User: This site on a phage protein from bacteria mixes acidic side chains with methionines and a leucine, spread over helices and loops. How does a nanobody cover the greasy parts without leaving those carboxylates short of partners?

Target: MKINTTIKIQGQEFTGIVTIDSYNIDEEYMEDFLAGEEEGIDEIRSWVDHKMGDISKVKASYKNGSLVATYSVGRGLKAEIELDYSSMATSEDMEDLDKESIEDMANELILATLEITKVEAA

Starting nanobody: QVQLVESGGGLVQAEGSLRLSCLVSGDTSNIYMMGWYRQAPGKQREFVARILSNGGTKYADSVRGRFTISKDNSKKTLYLQMGSLQPEDTAVYYCRLLRIGVYWGQGTQVTVSS

The two are predicted to dock like this:
Amino acid sequence: MKINTTIKIQGQEFTGIVTIDSYNIDEEYMEDFLAGEEEGIDEIRSWVDHKMGDISKVKASYKNGSLVATYSVGRGLKAEIELDYSSMATSEDMEDLDKESIEDMANELILATLEITKVEAA
Amino acid sequence: QVQLVESGGGLVQAEGSLRLSCLVSGDTSNIYMMGWYRQAPGKQREFVARILSNGGTKYADSVRGRFTISKDNSKKTLYLQMGSLQPEDTAVYYCRLLRIGVYWGQGTQVTVSS
Repeated sequence: MKINTTIKIQGQEFTGIVTIDSYNIDEEYMEDFLAGEEEGIDEIRSWVDHKMGDISKVKASYKNGSLVATYSVGRGLKAEIELDYSSMATSEDMEDLDKESIEDMANELILATLEITKVEAA
Repeated sequence: QVQLVESGGGLVQAEGSLRLSCLVSGDTSNIYMMGWYRQAPGKQREFVARILSNGGTKYADSVRGRFTISKDNSKKTLYLQMGSLQPEDTAVYYCRLLRIGVYWGQGTQVTVSS
């Protein structure tokens, strides 16, 4: 099932198509979603939130004082963003960290601020 | 939350040895870096040693070859083995942890007599 999905990460919005398995979604909620009814939209948003963890990927790098990450959900949603890391580390810490730690920290910053703000039928 | 408790400080004669411990309690997931800092009276807190999650170590020039940082993940404990201690090593030693933010312990006093 293809869902036009808007997410927010650290206050910045990104839109794309998330493809999920709708196996456990009640047909009544699916019908409500396709009709644009709030109860159906809320159910599908919750389902997308549950499934995104399985199909998401983070790449990140630290260069010239900037933490830059790409958060991808399958092939249809891609968020390229400069992350504010100041709540987690100093710039000296960031320069000292290994690549795996940089990507893990970026993932934590993304997940801590990630919000699904809109879903609709694609 | 994370709590850090240092121990193992005390009074030791010059050329002596001490092992400091830092017990980490609470949520210990995603620890990126652990380290030791020290502060002598009237001085700024200074870097001593750190260990990354991948095991990579770094030391201040003043302690390289004399101090060894290590960790035991099963005991959730960071160690500083201090050898060939000198009076200038006298300070309060603090444990520092980088996880989701920076965490400090309360410190442990090390006094090296001549």

Model: That is the difficulty: a carboxylate pulled out of water needs a hydrogen bond or an opposite charge in return, while nonpolar surface needs a close fit. All structures and binding effects here are predicted by computation, not measured. Numbering runs sequentially along each chain, without an antibody scheme. Each mutant is compared with the baseline, the best design so far.

User: What does R96G do in the binder's CDR3?

Model: It is predicted to bind far more weakly. In the baseline, R96 forms a salt bridge with the target's D93. Glycine has no side chain to offer, and the mutant cannot be placed reliably on the target. The missing charge pair is a likely cause, though a floppier backbone could contribute.

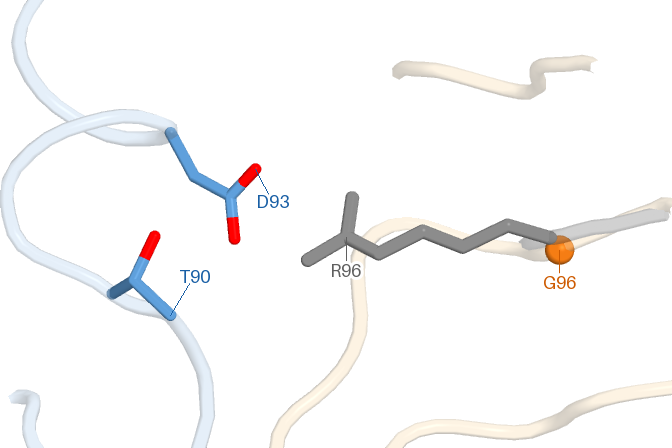
R96G laid onto the baseline's pose near target T90 and D93, with the old side chain gray, the new residue orange and the target's residues blue. These views use one predicted model apiece and draw its polar contacts as dashes; some don't hold up in repeat predictions, and the text doesn't count them.

User: And Y32R, in CDR1?

Model: Computed binding goes down sharply. The binder's Y32 rests against target S101, D104 and M105 and hydrogen-bonds to D104. Arginine might seem suited to an aspartate, but no dependable binding arrangement emerges. Its flexible, charged chain probably cannot replace the flat ring.

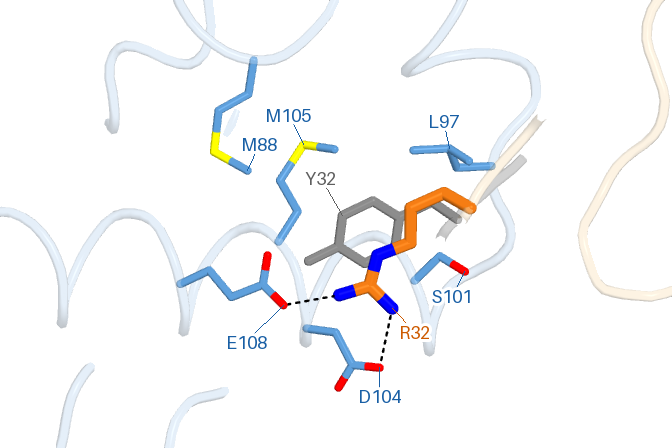
Y32R with target M88, L97, S101, D104, M105 and E108.

User: What about V102W, in CDR3?

Model: That is a large predicted loss. The binder's V102 only grazes target M88 and D93, and with tryptophan the position of the nanobody becomes uncertain. The bulky ring may crowd the interface or disturb the loop. Light contact need not mean spare room.

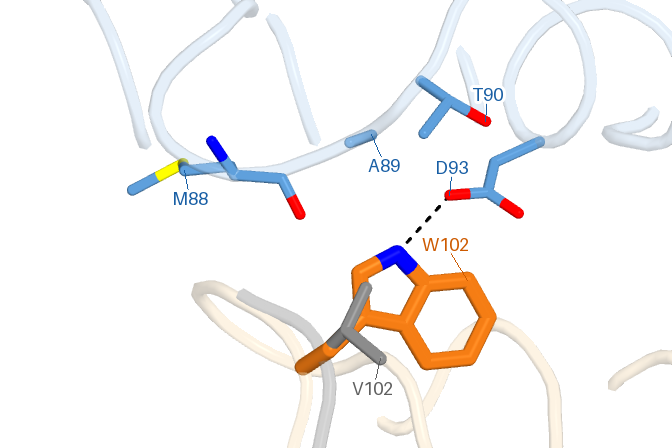
V102W with target M88, A89, T90 and D93.

User: How does Y32L fare in CDR1?

Model: Predicted affinity is much lower. Leucine keeps a greasy side chain that could face the target's M105, but lacks both the ring and a donor for D104. With no trustworthy model of the complex, I can only infer that hydrophobicity alone is insufficient.

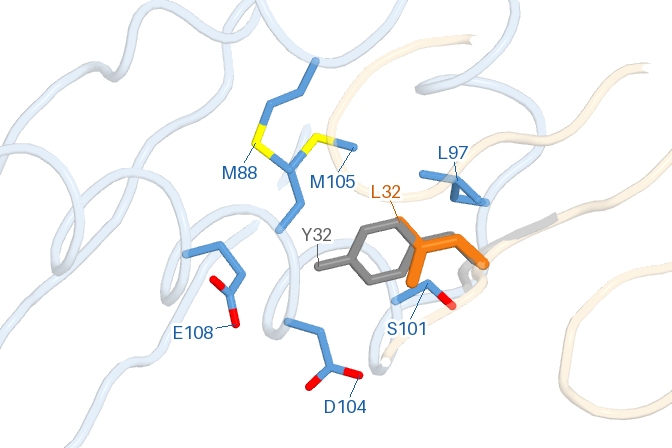
Y32L with target M88, L97, S101, D104, M105 and E108.

User: What happens with G101N, in CDR3?

Model: The mutant is far inferior by the score. The binder's G101 makes a backbone-to-backbone hydrogen bond with target M88. Asparagine could in principle keep that bond, yet the prediction settles on no clear pose. Glycine may permit a close approach or a backbone shape that a side chain hinders.

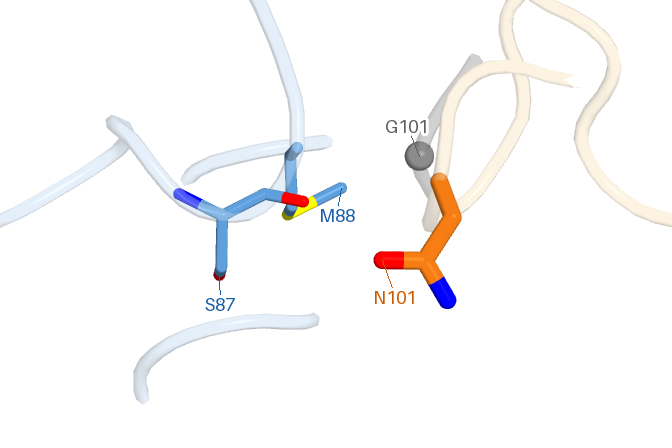
G101N with target S87 and M88.

User: And R50E, in CDR2?

Model: This swap brings a steep predicted loss. The binder's R50 forms a salt bridge with target D96, and the glutamate mutant has no convincing placement. Reversing the charge removes an attraction and presumably adds repulsion from the aspartate.

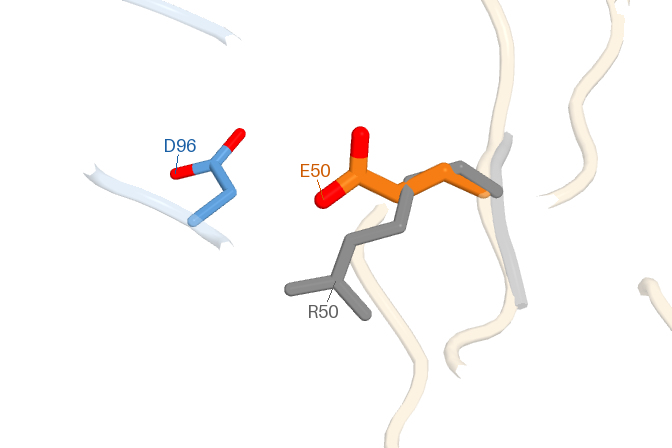
R50E with target D96.

User: What does L98V do in CDR3?

Model: It is predicted to bind much more weakly. The binder's L98 nestles against target A89, D93 and L97, whereas the valine mutant yields no reliable complex. Valine is also nonpolar, but it is shorter and branches closer to the backbone, so it probably fails to fill the same space.

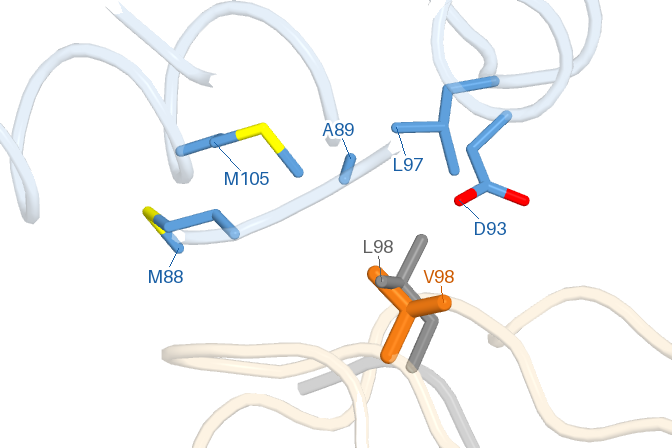
L98V with target M88, A89, D93, L97 and M105.

User: How about R96Q, in CDR3?

Model: Computed binding drops a long way. Glutamine can donate hydrogen bonds, but it is neutral and cannot reproduce the salt bridge to target D93. As with glycine, the binding mode is unresolved. Together, the two swaps suggest that arginine's charge and reach matter here.

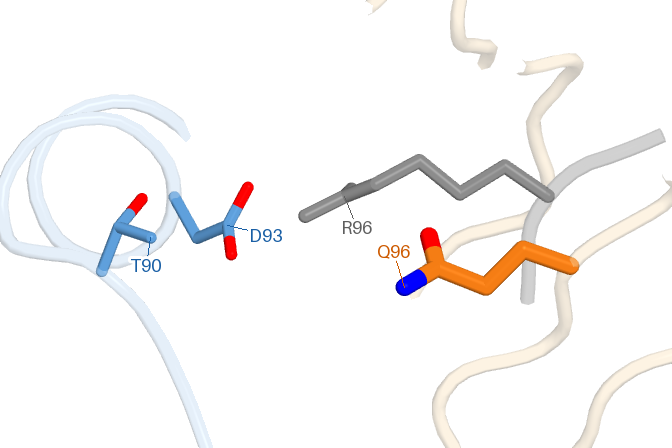
R96Q with target T90 and D93.

User: And Y32D, in CDR1?

Model: Predicted affinity is far lower. Aspartate gives up the ring's contacts with target S101 and M105 and would bring a negative charge near D104, where tyrosine donates a hydrogen bond. No credible pose results, plausibly from lost packing as well as repulsion.

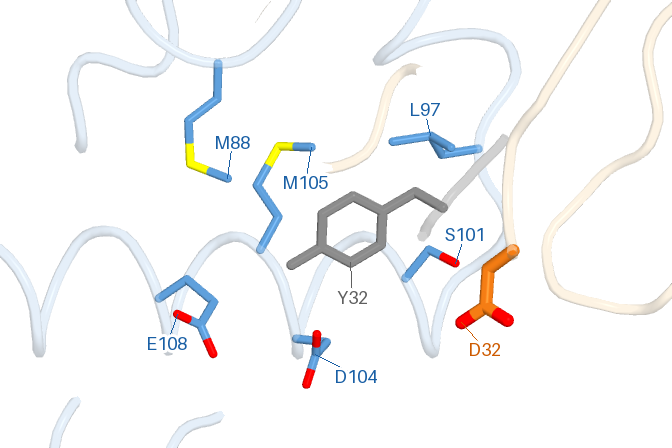
Y32D laid onto the baseline's pose, with target M88, L97, S101, D104, M105 and E108.

User: What comes of M33Q, in CDR1?

Model: A large predicted loss. The binder's M33 lies against target D96 and L97, and with glutamine it is unclear how the proteins would meet. The side chains are similar in length, so the likely problem is a polar amide where methionine offers the leucine a nonpolar surface.

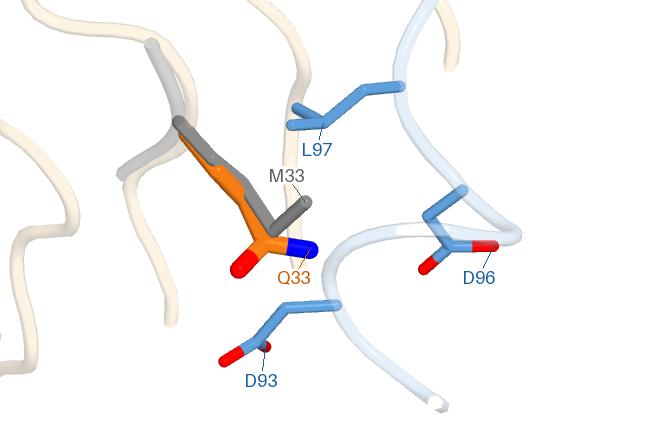
M33Q with target D93, D96 and L97.

User: What about K58R, in CDR2?

Model: Computed binding is essentially unchanged, so the baseline stays. The binder's K58 only brushes target D96, while arginine forms a salt bridge with it. Elsewhere, the binder's N30 loses its hydrogen bond to target D104. The changes may offset each other, or D96 may gain little from another partner when it already has the binder's R50.

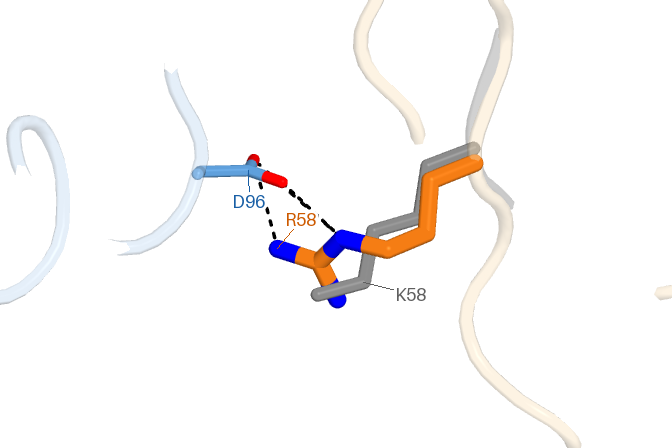
K58R with target D96.

User: How does Y32I do in CDR1?

Model: It is inferior by the score, by a wide margin. Isoleucine cannot hydrogen-bond to target D104 or match the ring's flat face against S101 and M105, and its pose is undetermined. Positive, negative and aliphatic replacements all give large predicted losses, suggesting that tyrosine's combination of ring and hydroxyl is what suits this spot.

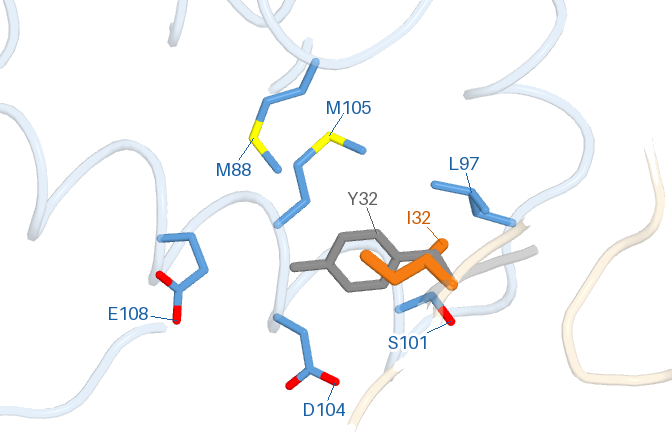
Y32I with target M88, L97, S101, D104, M105 and E108.

User: And N54Y, in CDR2?

Model: Computed binding goes down. The binder's N54 hardly meets target D98, whereas tyrosine lies against D98 and E100 and hydrogen-bonds to D104. However, the binder's N30 and Y32 both lose their hydrogen bonds to D104. The new ring may displace those partners, so its extra contacts come at a price.

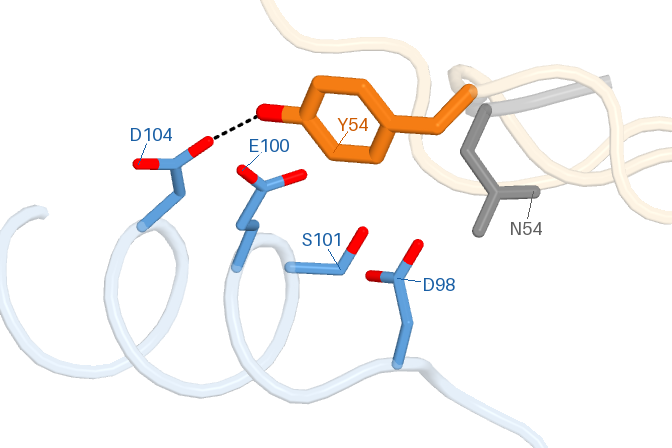
N54Y with target D98, E100, S101 and D104.

User: What does I100Y do in CDR3?

Model: It is predicted to bind more tightly and becomes the baseline. The binder's I100 contacts target M88; tyrosine keeps that contact and also reaches E108. A ring with a polar tip plausibly suits a spot between a methionine and a glutamate. The predicted gain comes even though the binder's N30 loses its hydrogen bond to target D104.

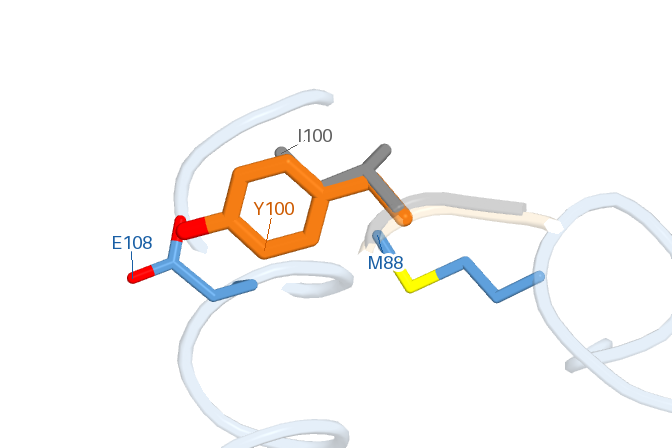
I100Y with target M88 and E108.

User: With Y100 in place, what about N30H in CDR1?

Model: Predicted affinity is higher, and this swap is carried forward too. In the baseline, the binder's N30 only skims target D104. Histidine hydrogen-bonds to it and leans against E108, while the binder's N54 gains contact with target D98. The larger polar ring seems better able to span the two acidic residues.

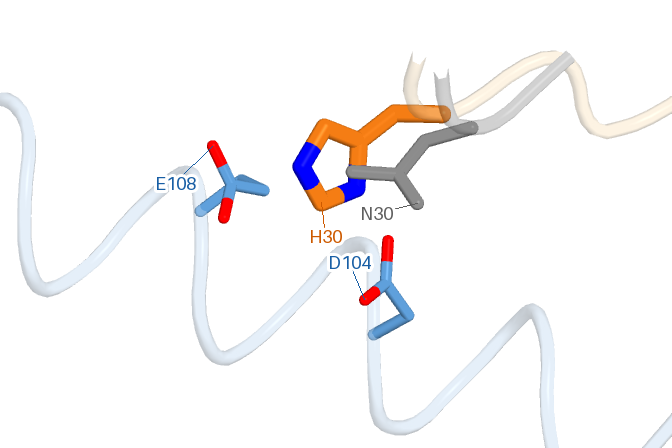
N30H with target D104 and E108.

User: With H30 and Y100 in place, how does R50I fare in CDR2?

Model: Computed binding falls steeply, so the swap is not kept. Isoleucine still touches target D96 but cannot form arginine's salt bridge. The binder's M33 also loses contact with D96, and its Y32 loses a hydrogen bond to the backbone of target M105. Since both glutamate and isoleucine give large predicted losses, the positive charge probably helps seat the surrounding interface.

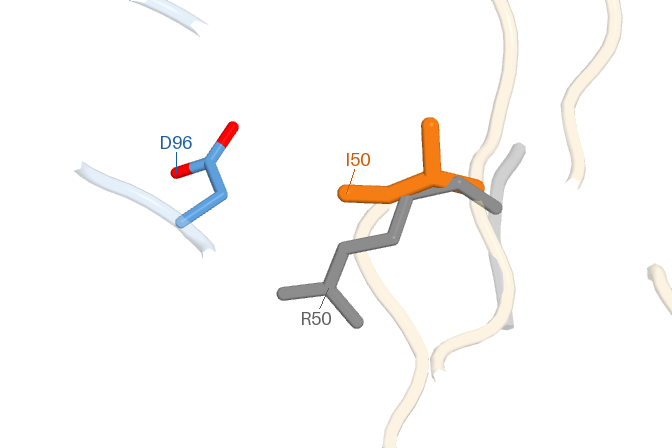
R50I with target D96.

User: Which design comes out best overall?

Model: N30H+I100Y, which is far superior to the starting nanobody by the score. Its predicted interface is only moderately confident, and whether it really binds is unknown. In that model, the binder's Y100 also hydrogen-bonds to target E108, and its Y32 also touches target M88.

Final nanobody: QVQLVESGGGLVQAEGSLRLSCLVSGDTSHIYMMGWYRQAPGKQREFVARILSNGGTKYADSVRGRFTISKDNSKKTLYLQMGSLQPEDTAVYYCRLLRYGVYWGQGTQVTVSS

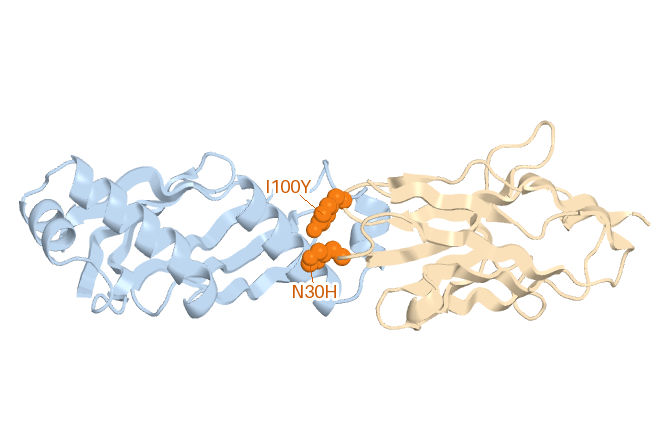
The whole final complex, with the target pale blue, the binder pale orange and the side chains of N30H+I100Y as orange spheres.

User: So what does this target want from a binder?

Model: The predictions favor arginines at binder positions 50 and 96, paired with target D96 and D93. Beside them, the binder's M33 and L98 supply nonpolar cover for target L97, with L98 also reaching A89. Glycine is favored at binder position 101, where the backbone bonds to target M88.

Along the target's stretch from S101 to E108, they favor rings that can also hydrogen-bond: the binder's Y32 against D104 and M105, H30 spanning D104 and E108, and Y100 linking E108 with M88. The binder's S53 adds a hydrogen bond to target S101, though no swap tests its importance.

They disfavor neutralizing either arginine, putting acids at binder positions 32 or 50, replacing the Y32 ring, shortening L98, making position 33 polar, or adding bulk at 54, 101 or 102. New contacts look most useful when they extend the interface while leaving its central packing and salt bridges intact.